# Nanobody variants against a bacterial Macro domain-containing protein

The target is a bacterial Macro domain-containing protein.

Target sequence: MAVEVRKHLPLFLTDSDMVVIPVHVTNQRKSWDRYPINEAKLEYPLAYCHYRRLQDANLTEAGEPVLSIGIESKVICWLPLARDVRRHYKMHWLIRGLRRMNELGLHKKYSIAFPAIGVYEEDKIDPVIVYKSVKKYLGNGAFPVEFFIDF

Starting nanobody, numbered sequentially rather than by an antibody scheme: QVQLVESGGGSVQAGGSLRLSCAASGNISSLAYIGWFRQGPGKEREGVASIYKISGRLYYTDSVKGRFTISQDNAKNTIYLQMNSLKPEDTAMYFCAGIARSGSGNSFRGLQWYWGRGTQVTVSS

This is the structural model for those sequences.
Amino acid sequence: MAVEVRKHLPLFLTDSDMVVIPVHVTNQRKSWDRYPINEAKLEYPLAYCHYRRLQDANLTEAGEPVLSIGIESKVICWLPLARDVRRHYKMHWLIRGLRRMNELGLHKKYSIAFPAIGVYEEDKIDPVIVYKSVKKYLGNGAFPVEFFIDF
Amino acid sequence: QVQLVESGGGSVQAGGSLRLSCAASGNISSLAYIGWFRQGPGKEREGVASIYKISGRLYYTDSVKGRFTISQDNAKNTIYLQMNSLKPEDTAMYFCAGIARSGSGNSFRGLQWYWGRGTQVTVSS
Repeated sequence: MAVEVRKHLPLFLTDSDMVVIPVHVTNQRKSWDRYPINEAKLEYPLAYCHYRRLQDANLTEAGEPVLSIGIESKVICWLPLARDVRRHYKMHWLIRGLRRMNELGLHKKYSIAFPAIGVYEEDKIDPVIVYKSVKKYLGNGAFPVEFFIDF
Repeated sequence: QVQLVESGGGSVQAGGSLRLSCAASGNISSLAYIGWFRQGPGKEREGVASIYKISGRLYYTDSVKGRFTISQDNAKNTIYLQMNSLKPEDTAMYFCAGIARSGSGNSFRGLQWYWGRGTQVTVSS
């Protein structure tokens, strides 16, 4: 299935089964203000609380997807791209995370809404490279992958 | 069921201003997104400005930033697009569009798009 670009639309207005949210390993106040985490709290508050509990229990790891399944109507895939808010998101954690999603077969089980990562200049992540990486690891699954940009 | 009706289009000289209105009726509490799209001659439809009602976040396409302002009057169930410093390339059919959502979080049931019929804006040099 192809990766389909969704321009000018909010990430959370999707019919996809799964929504991917970049996060941090540690639970710090500043991480709550980053897009799309700040809107995930509004849209999927129970899944947000689930991830927070895992953070507090030290059960998260950079580059390792964490799933909130059966808690909300959608599956929320939390993707830790940095250890804490003082460290920028890293491309190598993104690649590890995408490889793990592929190895777990998530693209063969769920349609996926994926945000453009690289909104924040300080992360120094090229959104074009993110798109190509999503296509590489998730684009050959059983369901479409929606890639949300420009909103 | 949501209905969207645009008004306020017309012809204006470059540098002028117009204000578009979009009156929403029906099950408007279900709208999670409302905004303006446009389609110029021989071009694909593009987003212009919108409101994500869940967070209040606003979107503007780059070509209109600083010139166009989207706003809403919840008492009248109406959104507006104030278009200042109009250019000939702003000439297009302008559509009001919304996305209604049945529930959120653990009660989500689906999405439905609604479109108005459009209102023509023509900017002459």

All structures and outcomes here come from computed predictions, not from measurements.

## The CDR3 and CDR2 edges

The first variant makes the change L111Y in CDR3, where leucine rests against target L13, T14 and D15. Predicted binding is weaker than for the starting design, which remains the current lead. Tyrosine keeps only the contact with L13, suggesting that its rigid ring follows this target loop less well than a branched aliphatic chain.

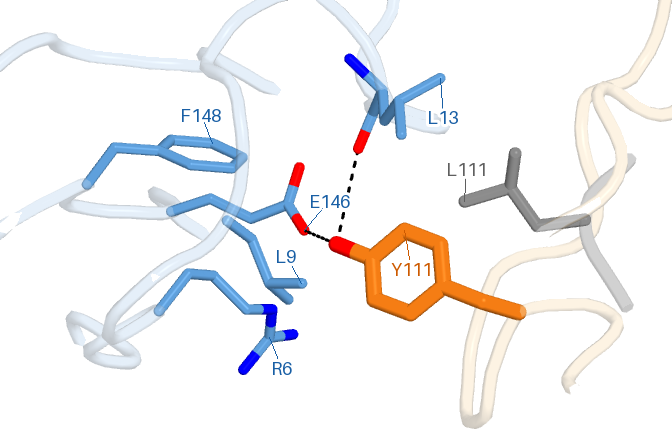
L111Y is shown with target R6, L9, L13, E146 and F148, with the old side chain gray, the new one orange and target residues blue. These views use one predicted model apiece and draw its polar contacts as dashes; the description keeps to bonds found in a majority of the models.

I54W replaces a CDR2 isoleucine that lies against L42 and E43 on a target helix. The variant is a far poorer predicted binder. It has no reliable placement on the target, so its contacts are unknown, but the indole may be too bulky to sit beside the helix.

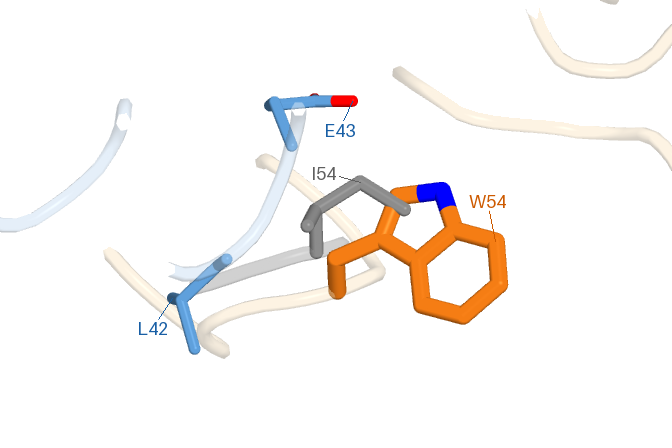
I54W is overlaid on the earlier pose, beside target L42 and E43.

## The CDR1 and CDR2 face

The next variant combines Y33F, G56N and Y59F. Binder Y33 covers target L9, P10, L13 and F151, while G56 has no lasting contact. Binder Y59 hydrogen-bonds to target H8 and touches H8, D150 and F151. Predicted binding is stronger, and all three changes enter the current lead.

F33 keeps the same partners, N56 stays free of the target, and F59 retains target H8 and F151 without the hydrogen bond. Removing hydroxyl groups may suit this largely nonpolar patch, although no single change can be credited.

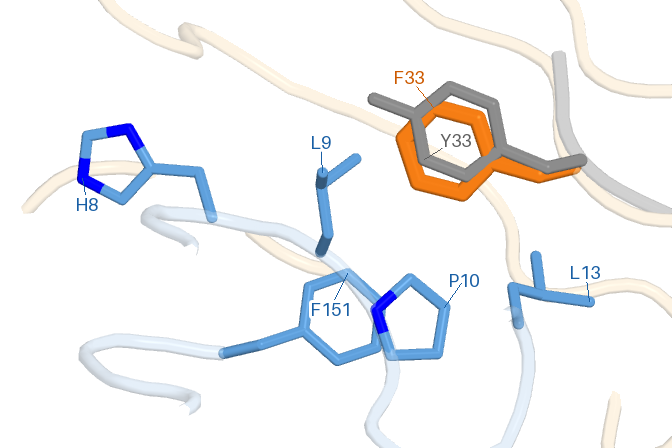
Y33F is shown with target H8, L9, P10, L13 and F151.

In CDR1, A32W replaces an alanine in contact with target L13. Predicted binding falls sharply. The model cannot place this variant with confidence, plausibly because a site occupied by a methyl group lacks room for tryptophan.

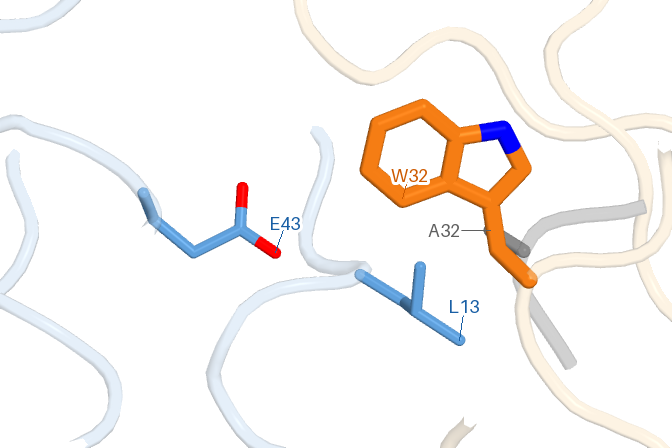
A32W is shown with target L13 and E43.

S50W changes a CDR2 serine that only grazes target F151. The result is a much poorer predicted binder than the current lead. Tryptophan does press against F151, but the nanobody shifts. Binder R57 gains packing with target E39, and F59 with target Y35, while F33 loses target L9 and Y52 loses target P10 and L13. The added bulk appears to pull these rings away from the hydrophobic loop, at a cost the new contacts do not repay.

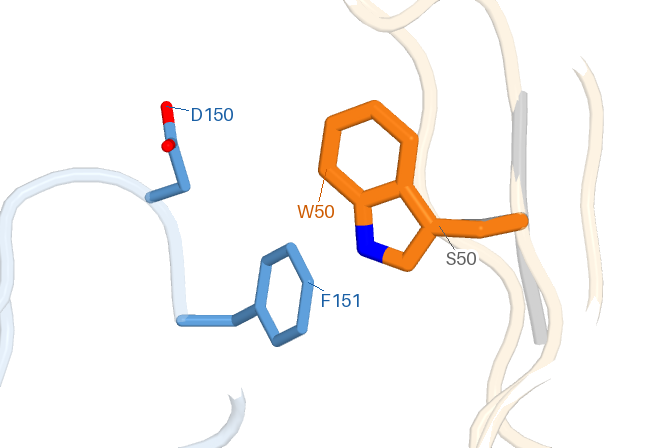
S50W is shown in the new pose with target D150 and F151.

R57K alters a CDR2 arginine that forms a salt bridge with target E39, lies against Y35 and F151, and hydrogen-bonds to the F151 backbone. This variant is a better predicted binder and becomes the current lead. Lysine keeps the positive charge but only brushes target Y35 and E39, so the contacts do not explain the gain.

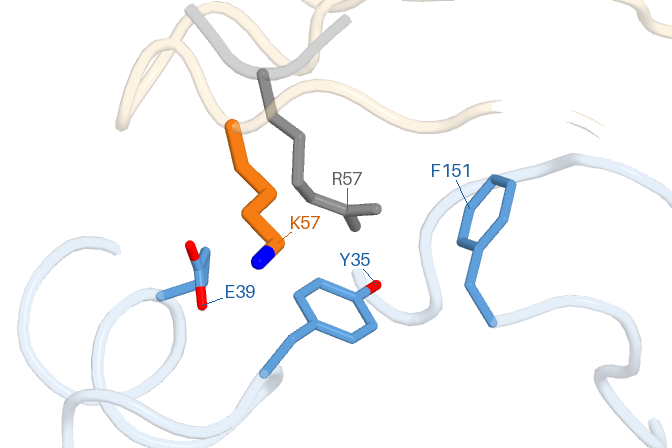
R57K is shown with target Y35, E39 and F151.

I54H, S55T and F59L come together in CDR2. In the current lead, I54 touches target L42 and E43, S55 hydrogen-bonds to target E39, and F59 now lies against target Y35 and F151. Predicted binding is far weaker, and no dependable pose emerges. A more polar residue at 54, crowding at 55 or loss of the ring at 59 could each contribute.

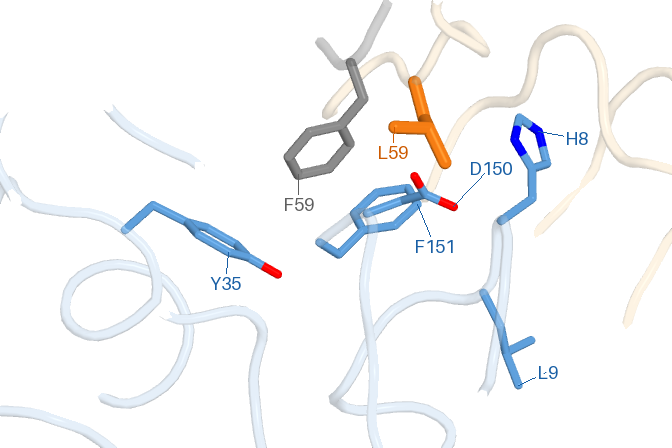
F59L is shown with target H8, L9, Y35, D150 and F151.

## CDR3 and the neighboring loops

Q112E changes a CDR3 glutamine that makes no persistent contact with the target. The variant is a far poorer predicted binder. Glutamate makes no such contact either, leaving the drop unexplained by contacts. The added negative charge might act at a distance or alter the loop's shape.

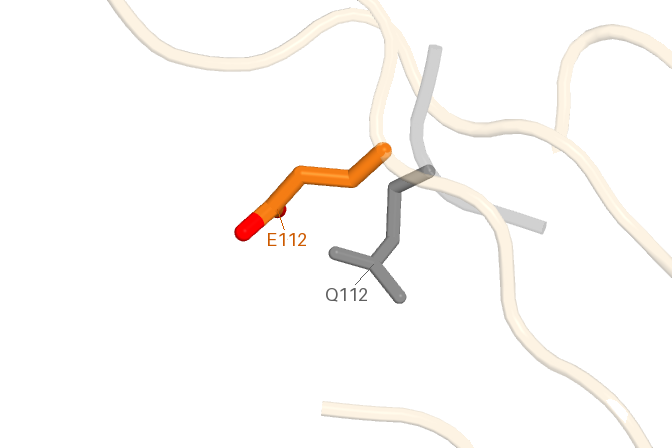
Q112E is shown with no target residue near enough to draw.

Another variant carries I28T in CDR1 with I99V and F108S in CDR3. Binder I28 has no regular partner on the target, I99 touches target L13, and F108 skims target F12, T14 and D15. Predicted binding strengthens, and the current lead takes on all three changes.

V99 still meets target L13, T28 and S108 have no stable contacts, and binder F33 picks up target F151 again. The larger hydrophobic side chains seem dispensable here, and trimming them may let the binding face settle, but their effects are not separated.

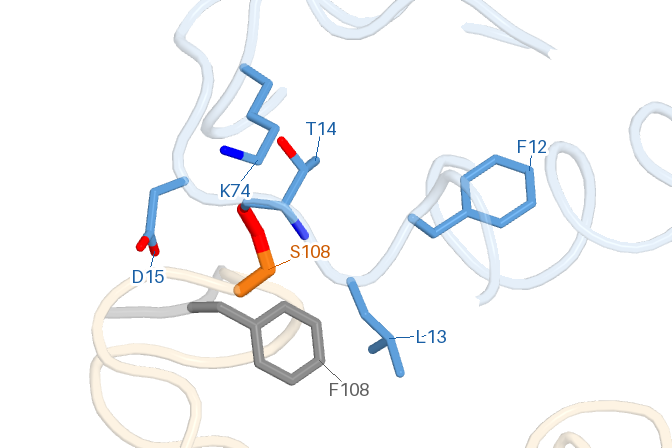
F108S is shown with target F12, L13, T14, D15 and K74.

Y52M, R101N and N106Y span CDR2 and CDR3. Binder Y52 sits among target P10, F12, Y35 and E39 and hydrogen-bonds to E43. Binder R101 touches target L13 and forms a salt bridge with E43, which binder N106 only just reaches. Predicted binding is much weaker, with no trustworthy pose. Methionine cannot replace the hydroxyl's hydrogen bond, and asparagine cannot form a salt bridge, so losing these partners for target E43 is a plausible cause.

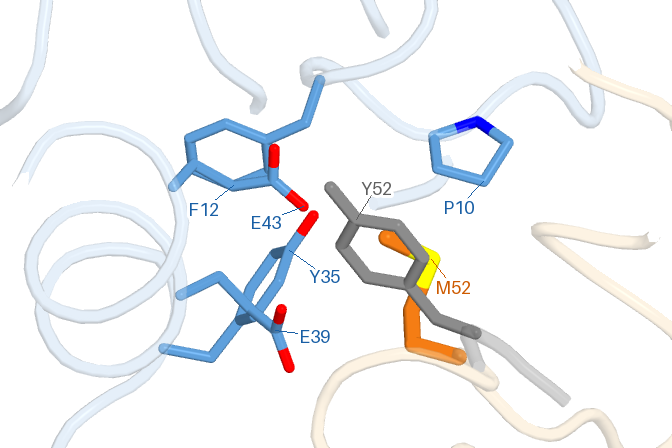
Y52M is shown with target P10, F12, Y35, E39 and E43.

## Along the target's H8–D15 loop and the nearby helix

The following variant joins F33L, S50V and I54L. In the current lead, F33 spans target H8, L9, P10, L13 and F151, S50 now hydrogen-bonds to target H8, and I54 meets target L42 and E43. The combination is a much poorer predicted binder.

L33 reaches only target P10, V50 touches target F151 in place of H8, and L54 keeps the helix contacts. Binder L111 gains target L9, but W113 loses it, and R101 loses its salt bridge to target E43. Reduced coverage of the loop and the missing polar bonds may both matter.

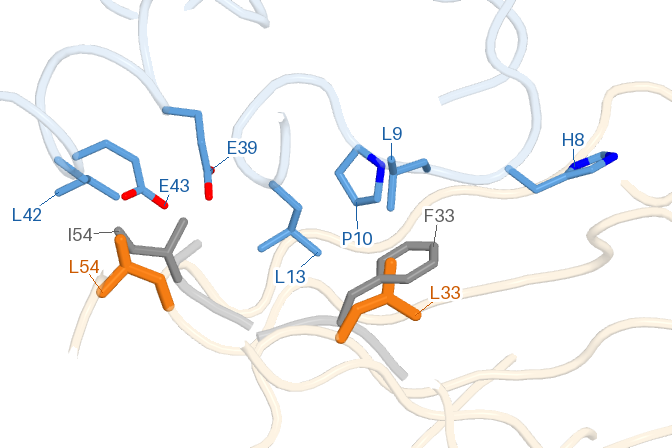
F33L and I54L are shown with target H8, L9, P10, L13, E39, L42 and E43.

A32I returns to the CDR1 alanine beside target L13. Predicted binding is far weaker. Isoleucine still touches L13, and binder R109 gains a salt bridge with target D17. However, binder F33 loses target H8 and F151, and framework residue F37 also loses H8. Together with A32W, this suggests that position 32 must stay small for the surrounding face to seat closely.

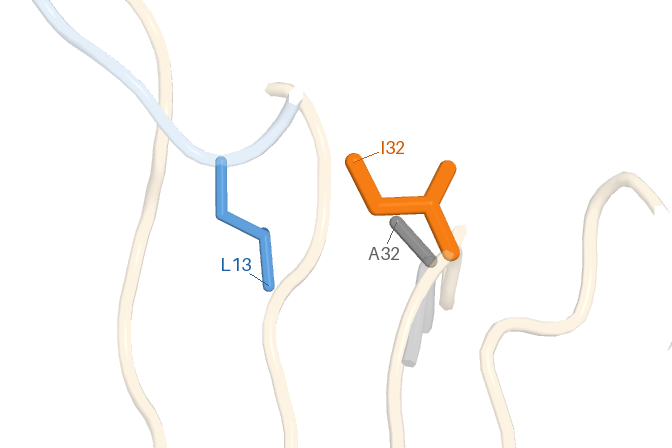
A32I is shown with target L13.

S108D, L111W and W113Q all fall in CDR3. Binder S108 is free of lasting contacts, L111 now touches only target L13, and W113 lies against target L9. Predicted binding drops steeply, and the variant's placement is uncertain. As with L111Y, a ring may fit poorly at 111, though the added charge or the loss of hydrophobic cover for L9 could also be responsible.

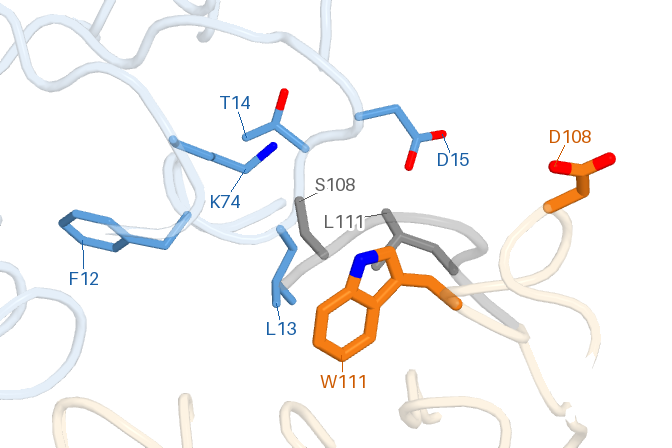
L111W and S108D are overlaid on the earlier pose with target F12, L13, T14, D15 and K74.

F33L is next combined with F59Y and S108Y. Binder F33 covers target H8, L9, P10, L13 and F151, F59 touches target Y35 and F151, and S108 has no steady partner. This variant is a far poorer predicted binder. L33 retains only target P10 and Y59 only target F151, while Y108 reaches target D15. The recurring loss of contacts at 33 points toward F33L, although neither variant containing it tests it alone.

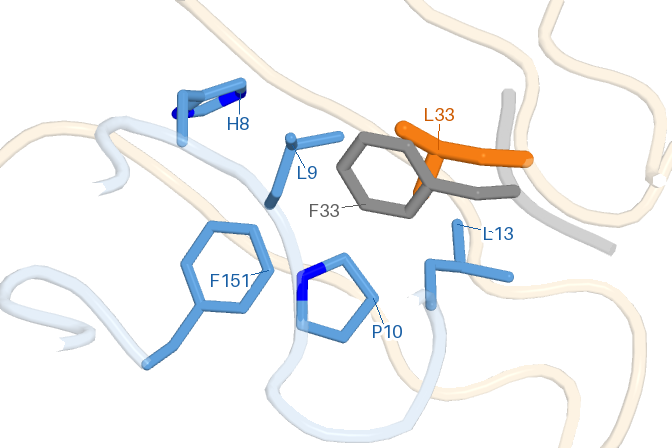
F33L is shown with target H8, L9, P10, L13 and F151.

F33V changes only that phenylalanine, which bridges the target loop and F151. Predicted binding is much weaker. Valine, like leucine, touches just target P10. Binder S50 loses its packing against target H8, and F59 trades target Y35 for D150. This single change supports the inference that position 33 needs an aromatic ring to span the patch, as both tyrosine and phenylalanine do.

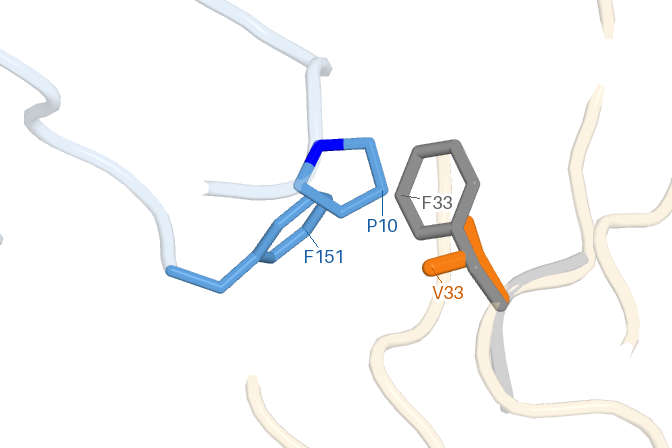
F33V is shown in the new pose with target P10 and F151.

N106F replaces the CDR3 asparagine that lightly touches target E43. Predicted binding is essentially unchanged, and the current lead is retained. Phenylalanine finds no consistent partner, suggesting that this side chain contributes little.

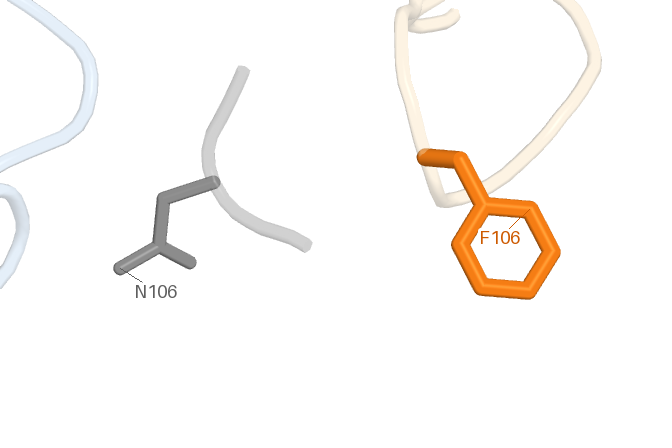
N106F is shown in the new pose, with no target residue near enough to draw.

## The whole interface

The best design carries I28T, Y33F, G56N, R57K, Y59F, I99V and F108S. Its predicted binding is far stronger than that of the starting nanobody, and its interface is modelled with confidence.

Final sequence: QVQLVESGGGSVQAGGSLRLSCAASGNTSSLAFIGWFRQGPGKEREGVASIYKISNKLFYTDSVKGRFTISQDNAKNTIYLQMNSLKPEDTAMYFCAGVARSGSGNSSRGLQWYWGRGTQVTVSS

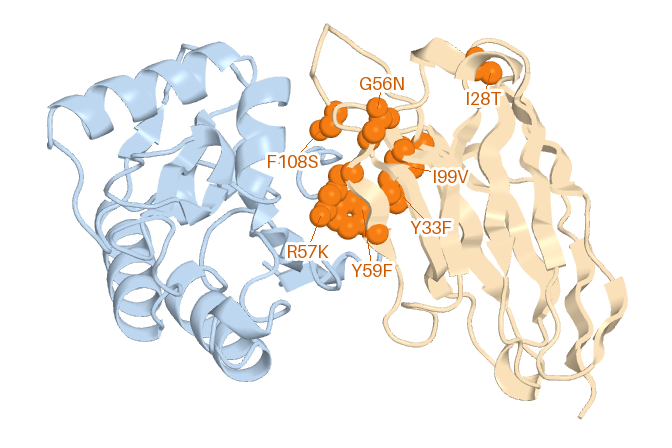
The final complex is shown with the target pale blue, the binder pale orange and the side chains that differ from the start as orange spheres.

The predictions favor a binder that covers target H8, L9, P10, L13 and F151 with closely fitting, mostly nonpolar side chains. The clearest preferences are an aromatic ring at binder position 33 and small residues at 32 and 50, where serine can hydrogen-bond to target H8. Aliphatic V99 and L111 meet target L13, while aromatic F37, F59 and W113 complete the cover.

At the target helix, the favored design places I54 against L42 and offers polar partners to the glutamates: binder S55 for E39, and binder Y52 and R101 for E43. Support for these polar roles comes from the modelled contacts and combined changes only.

The predictions disfavor added bulk at 32, tryptophan at 50 or 54, aliphatic replacements at 33, aromatic residues at 111 and glutamate at 112. They prefer lysine to arginine at 57 despite its lighter contact, and show no need for large hydrophobic side chains at 28, 106 or 108.